# Reshaping a Two-Helix Minibinder Against GrpE

The starting design is a 67-residue minibinder, two helices joined by a short loop, that lies along a mostly helical surface of the nucleotide exchange factor GrpE.

Target: MSQSLSDDWPRTAEKFAESITRIEADVASLKSDMDQIIQSLVVSLKRDRSFDELQEQLRRSERVAQAWKDAPLLTGIHDAVVMLRQTDGADKHLVAHLENLIYEAGVEEYGAVDDTVDPEEVSVTEVTGSGPNLTVSACKRPGLRIGGLPLRKPIVEVTRSERTNQ

Starting design: SEEEEEKELKKELKEVKKQAKKIIAKLKEYIEDGDFDEEEAIKLAKKLIELYVKQIQLQAKLEMINQ

Here is the predicted structure of the unmutated complex.
């Protein structure tokens, strides 16, 4: 009985922190080896058409990893922004100030009406139409992203289409 | 569930690291020999970058689950 309940909350939190630390160490080791290889092949890689695109994707991903430590604070600020926007008589200056704090952290809202979106990057409450392209038709709550990766998904309604709209 | 999603993400992360280590070993061998197929080395280096990007994305998803 007690052995099946050995997952105490304090030990679970400690095990989680240790797992995150181990993952960060593994990422750093892989990066070091990768950077050495890239430097050894830099002349050949710079001639490759897709290399610049991969380098940009890598840089964006690394910025997201660096900023994730602040994500709980940023989503908390964003909760306040969303609540204040829905409150009659809310101080517009306060709302703008909180929005600016999010912006200065390098984080942007997304999921606005008319945005083209990927299904994996949004939470959809209603779908209309058919086809492969998704466009936001209503935004119930905006999302947050940094460096192109979601910090929180927007809650949206979408319209599907067969062709990209103009 | 979050537990099943976390388990699947950790499994994917382990596979990504395994593939990346194999590619690193191969590329280091090519660089040490100095006589290597340049086209294959470029292909492997690009795959290595893609795997590293995937590792970062998987780590970010794991951190999102634990918030």
């Amino acid at each position: 009985m007690s052995q099946s309940l050995s997952d105490d909350w304090p030990r679970t939190a400690e095990k989680f922190a240790e797992s995150i630390t181990r993952i960060e160490a593994d990422v750093a080791s892989l990066k070091s080896d990768m950077d050495q290889i890239i430097q050894s092949l830099v002349v050949s890689l710079k001639r490759d058409r897709s290399f610049d695109e991969l380098q940009e994707q890598l840089r964006r991903s690394e910025r997201v990893a660096q900023a994730w430590k602040d994500a709980p604070l940023l989503t908390g600020i964003h909760d306040a922004v969303v609540m204040l926007r829905q409150t009659d008589g809310a101080d517009k200056h306060l709302v703008a100030h909180l929005e600016n704090l999010i912006y200065e952290a390098g984080v942007e809202e997304y999921g606005a009406v008319d945005d083209t979106v990927d299904p994996e990057e949004v939470s959809v409450t209603e779908v209309t139409g058919s086809g492969p392209n998704l466009t936001v038709s209503a935004c119930k709550r905006p999302g947050l992203r940094i460096g192109g990766l979601p910090l929180r998904k927007p809650i949206v309604e979408v319209t599907r289409s067969e062709r990209t709209n103009q | 569930s979050e537990e099943e999603e976390e388990k699947e993400l950790k499994k994917e992360l382990k596979e990504v690291k395994k593939q990346a280590k194999k590619i690193i070993a191969k590329l280091k061998e090519y660089i040490e020999d100095g006589d290597f197929d340049e086209e294959e080395a470029i292909k492997l280096a690009k795959k290595l970058i893609e795997l590293y990007v995937k590792q970062i994305q998987l780590q970010a998803k794991l951190e999102m689950i634990n918030q």

The binder's first helix runs along the target from D26 to L41, forming salt bridges at K17 and K28. Its second helix reaches from target S44 to W68 and crosses back over target V27, L30 and M34.

All structures and outcomes here come from computation, not experiment. Each candidate mutates the template, meaning the best design so far, and is compared with it.

## 1. L27R

Problem: Is the L27R candidate a stronger or weaker binder than the template?

Solution: Weaker, by prediction. L27, in the first helix, rests against target I37, and with arginine the binder finds no reliable placement. A long, charged side chain probably suits this greasy spot poorly.

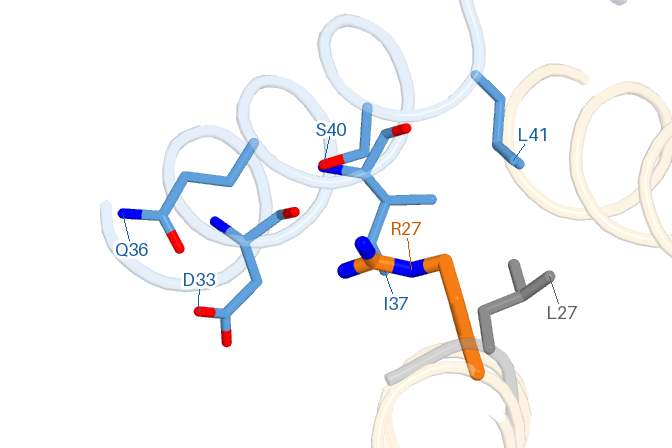
L27R overlaid on the template's pose near target I37 and L41, with the old side chain gray, the new one orange and target residues blue. The close-ups each come from a single predicted structure, whose polar contacts are dashed; only those that persist from model to model count as bonds in the text.

## 2. I24N/K46I

Problem: Does I24N/K46I do anything to binding at all?

Solution: Yes, it is predicted to weaken it. First-helix I24 touches target D33 and I37, while second-helix K46 hydrogen-bonds to target S50 and leans on L54. The candidate's pose is uncertain. One mutation removes hydrophobic surface and the other a hydrogen-bond donor, so either could be responsible.

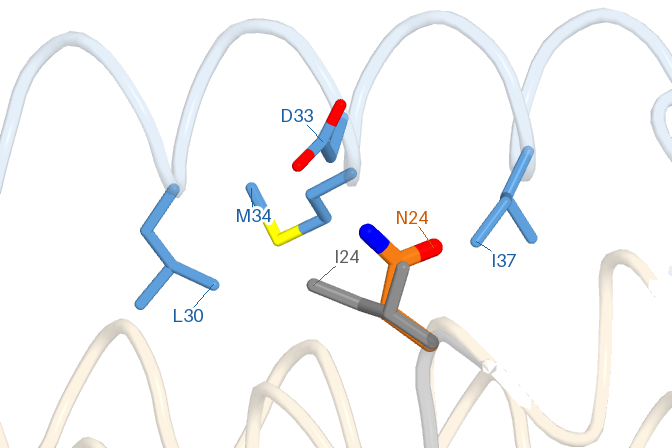
I24N overlaid on the template's pose, with target L30, D33, M34 and I37.

## 3. I49Y/I56T

Problem: After I49Y/I56T, both in the second helix, does binding go down?

Solution: Yes, predicted binding falls. I49 meets target L54 and I56 meets target A65, but the candidate has no dependable pose. Tyrosine may crowd the first site, or threonine may be too small and polar for the second.

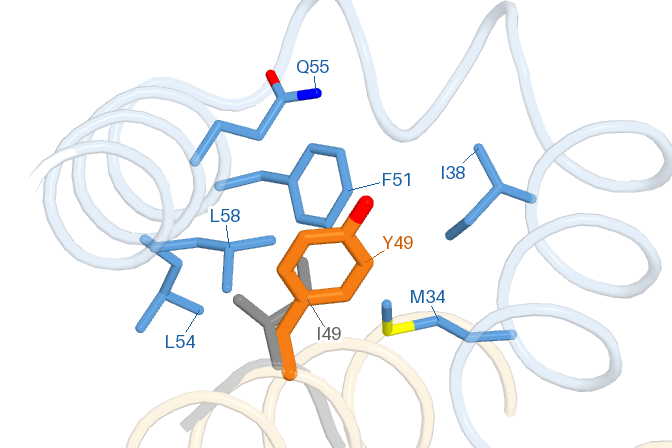
I49Y among target M34, I38, L54 and L58.

## 4. L27V

Problem: With L27V, does the binder become less sticky toward the target?

Solution: No, it is modelled as about equally sticky. Valine keeps leucine's contact with target I37. Nearby, binder A41 picks up target L41 while binder I31 loses target I37. A smaller branched hydrophobe seems sufficient here.

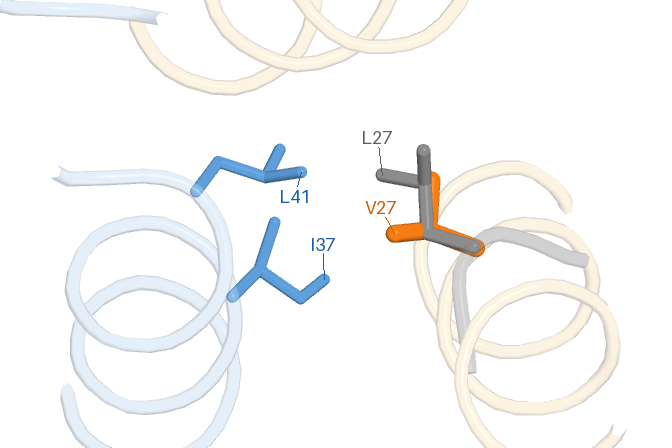
L27V beside target I37 and L41.

## 5. Y52M/L62I

Problem: Would Y52M/L62I, in the second helix, hurt the binder's grip?

Solution: Yes, the predicted grip weakens. Y52 covers target L30, K31, M34 and E62 and hydrogen-bonds to that glutamate, whereas binder L62 has no lasting contact. The candidate cannot be placed with confidence. Losing the ring is the likelier cause, though the pairing leaves that open.

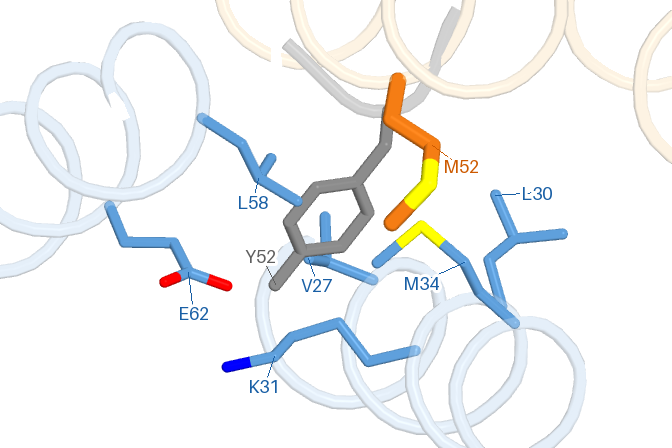
Y52M facing target L30, K31, M34 and E62.

## 6. L48A

Problem: Is L48A a help, a hindrance or neither?

Solution: A predicted hindrance. L48 reaches from the second helix to target M34, and trimming it to a methyl group leaves the pose unresolved. Alanine is probably too short to fill the space beside the methionine.

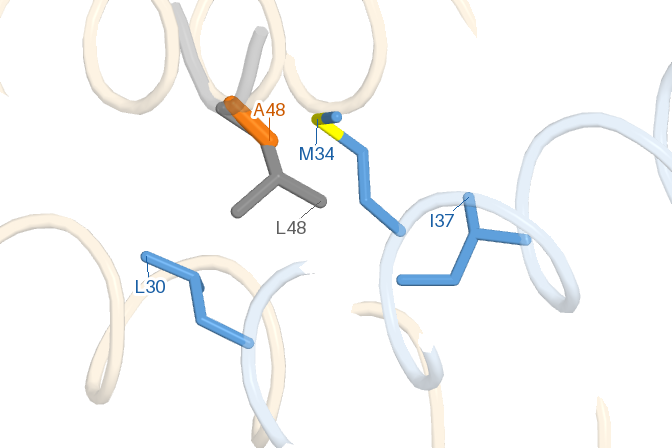
L48A near target L30, M34 and I37.

## 7. L27M

Problem: Does L27M make a stronger or weaker binder?

Solution: A weaker one, as computed. Leucine's contact with target I37 gives way to an uncertain pose, even though methionine is hydrophobic too. Taken with arginine and valine, this suggests the site prefers a compact, branched side chain to a long, flexible one.

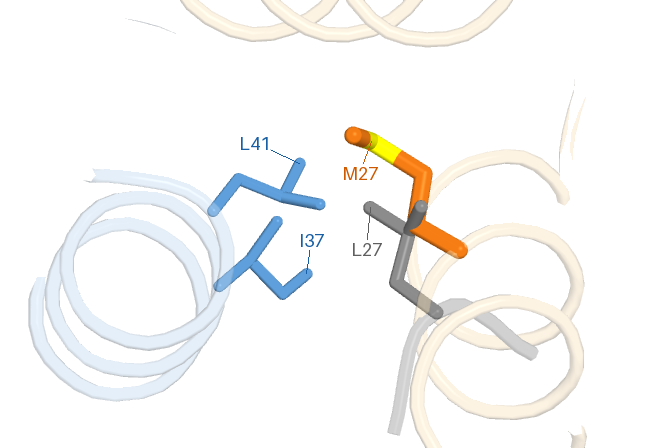
L27M beside target I37 and L41.

## 8. I56D

Problem: Does I56D have any effect on binding?

Solution: Yes, it lowers predicted binding. Isoleucine sits against target A65, and with aspartate no convincing complex emerges. Burying a charge against a methyl group is costly. Like threonine earlier, aspartate also offers less nonpolar surface.

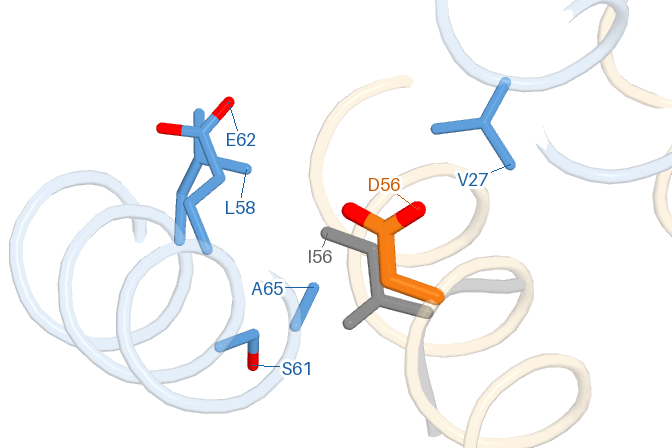
I56D overlaid on the template's pose, near target V27, S61, E62 and A65.

## 9. Y52L

Problem: Does binding drop after Y52L?

Solution: Yes, it is expected to drop, and the binder's position becomes doubtful. Leucine lacks both the broad ring that spans target L30, K31 and M34 and the hydroxyl that reaches target E62. Hydrophobicity alone appears insufficient here.

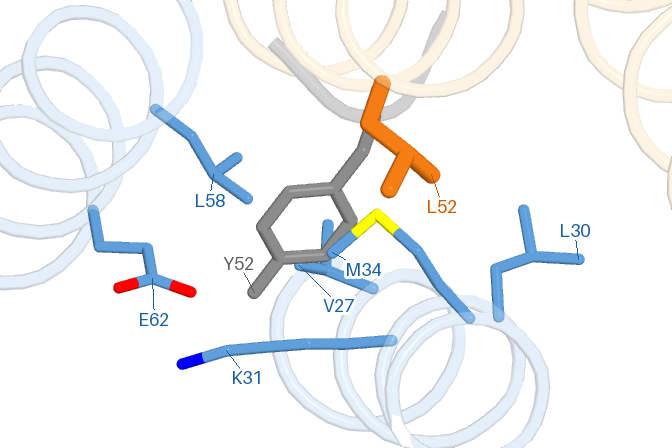
Y52L facing target L30, K31, M34 and E62.

## 10. A20V/A41L

Problem: Does A20V/A41L leave the binder less sticky?

Solution: Yes, less sticky in the model. First-helix A20 sits against target L30, and second-helix A41 only grazes target L41. With both enlarged, the pose is unreliable. One or both sites may lack room, but this candidate cannot say which.

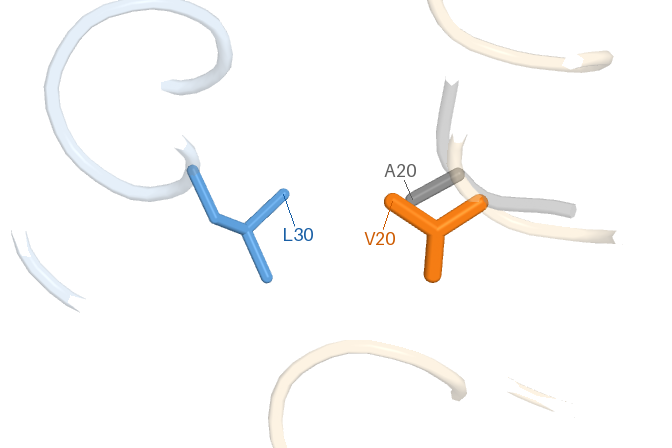
A20V beside target L30.

## 11. I24Y

Problem: Would I24Y loosen the binder's hold?

Solution: Yes, the computed hold is weaker. Isoleucine fits against target D33 and I37, while tyrosine yields no trustworthy pose. Together with the asparagine candidate, this hints that the site wants a medium-sized aliphatic residue.

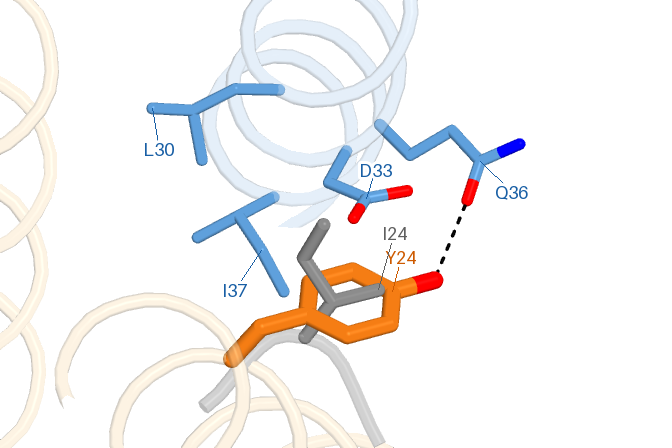
I24Y near target L30, D33, Q36 and I37.

## 12. V53Y/Q57I

Problem: What is the verdict on V53Y/Q57I: help, hindrance or neither?

Solution: A hindrance, the prediction says. In the second helix, V53 touches target S61 and Q57 touches L149 on a target strand. The candidate settles into no clear pose. Tyrosine may be too bulky, or isoleucine may fit poorly, and the two effects cannot be separated.

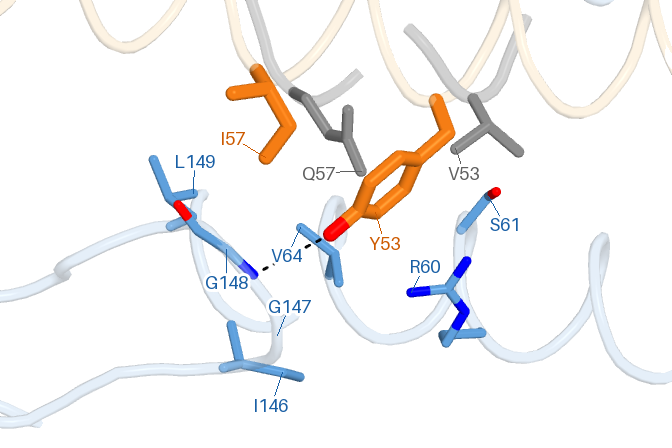
V53Y/Q57I near target S61, V64 and L149.

## 13. K10I

Problem: Is the K10I candidate stronger or weaker than the template?

Solution: Much stronger, by prediction, and it becomes the template. Neither lysine nor isoleucine at this first-helix position holds a steady target contact. Elsewhere, binder E6, K17 and I49 gain packing against target F16, D26 and M34 respectively, while binder Q57 loses target L149. These contacts do not readily explain so large a gain, which may be indirect.

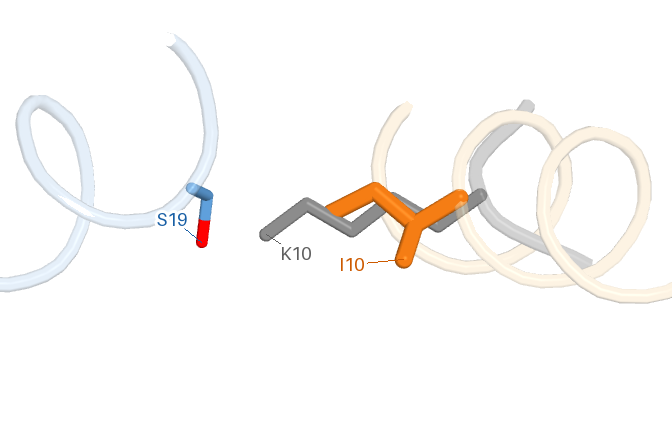
K10I near target S19.

## 14. Y52E

Problem: Does Y52E change binding at all?

Solution: Yes, it sharply weakens predicted binding. In this template, Y52 lies against target L30, K31, M34, L58 and E62, and glutamate leaves the placement in doubt. The new charge could repel target E62, but the feature shared with the methionine and leucine candidates is the missing ring.

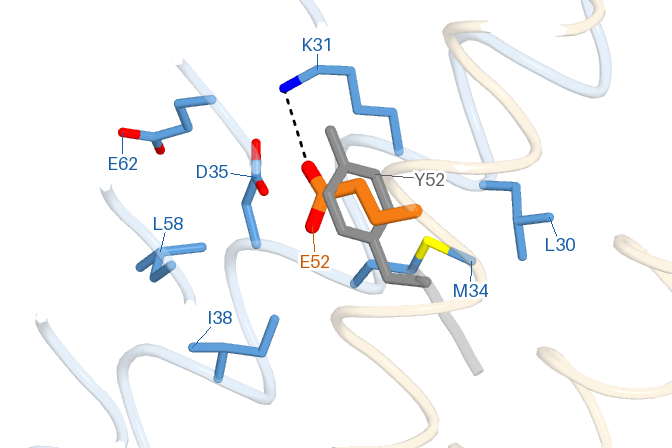
Y52E among target L30, K31, M34, L58 and E62.

## 15. E6L

Problem: Does binding go down with E6L, near the start of the first helix?

Solution: No, predicted binding stays about level. Leucine touches target F16, as glutamate does. Binder E3, K7 and I10 also reach that ring, but binder I49 loses target M34. The changes may offset each other, and the template keeps E6.

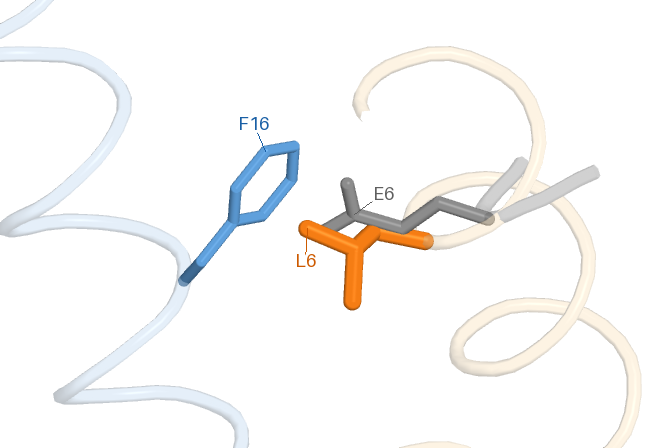
E6L beside target F16.

## 16. K28Y/Q57A

Problem: With K28Y/Q57A, is the binder less sticky?

Solution: No, it is modelled as stickier, and both mutations join the template. In the first helix, K28's salt bridge to target D33 gives way to a tyrosine that hydrogen-bonds to target D33 and Q36 and lies against both, as well as I37. In the second, Q57 has no steady contact, but alanine meets target W68.

The binder also shifts. Its E38, A45 and K46 gain contacts with target L45, L54 and Q57 respectively, while its E6, I24 and E38 lose those with target F16, L30 and S44. Tyrosine plausibly serves a partly polar, partly greasy patch, and alanine may allow a closer approach. Neither can take the credit alone.

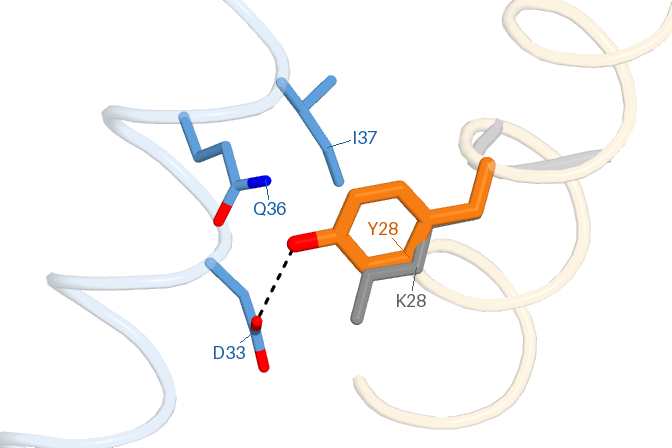
K28Y with target D33, Q36 and I37, the old binder overlaid on the new pose.

## 17. N66H

Problem: Would N66H, at the end of the second helix, hurt the grip?

Solution: No, it is predicted to improve it, and the mutation is kept. Histidine touches target F16, as asparagine does, and binder L62 now joins it there. An aromatic ring probably makes a better partner for phenylalanine than a small amide.

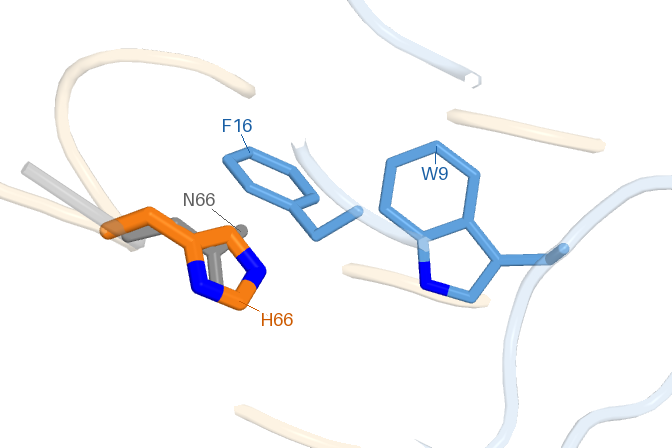
N66H near target W9 and F16.

## What GrpE wants from a binder

The best design carries K10I/K28Y/Q57A/N66H. It is predicted to bind far better than the start, with a confidently modelled interface.

Final design: SEEEEEKELIKELKEVKKQAKKIIAKLYEYIEDGDFDEEEAIKLAKKLIELYVKQIALQAKLEMIHQ

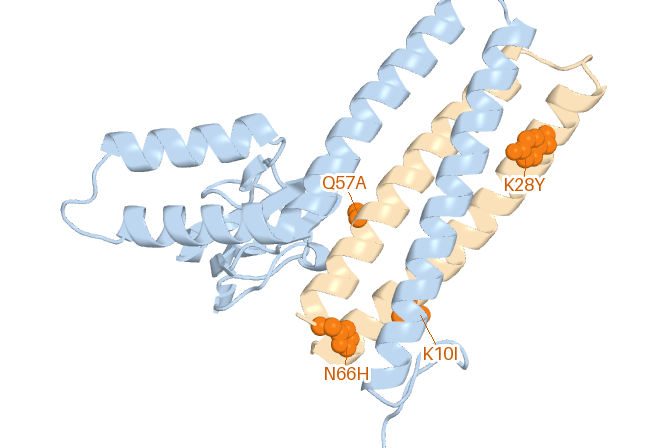
The final complex, with the target pale blue, the binder pale orange and the mutated side chains as orange spheres.

The predictions favor a hydrophobic core built around binder Y52, whose ring covers target L30, K31 and M34. Binder L48 needs enough length to reach target M34, and I56 should stay nonpolar against target A65. Facing target I37, they favor isoleucine at binder position 24 and leucine or valine at 27.

Around that core, they favor H66 against target F16, and Y28 at target D33 and Q36 paired with A57 at target W68. Isoleucine at position 10 gives the largest predicted gain despite having no steady contact in the final design.

They argue against charges at binder positions 27, 52 and 56, methionine at 27, tyrosine at 24, and any of the tested substitutes for Y52. Added bulk at 20, 41, 49 and 53 is also suspect, though it appears only in double mutants.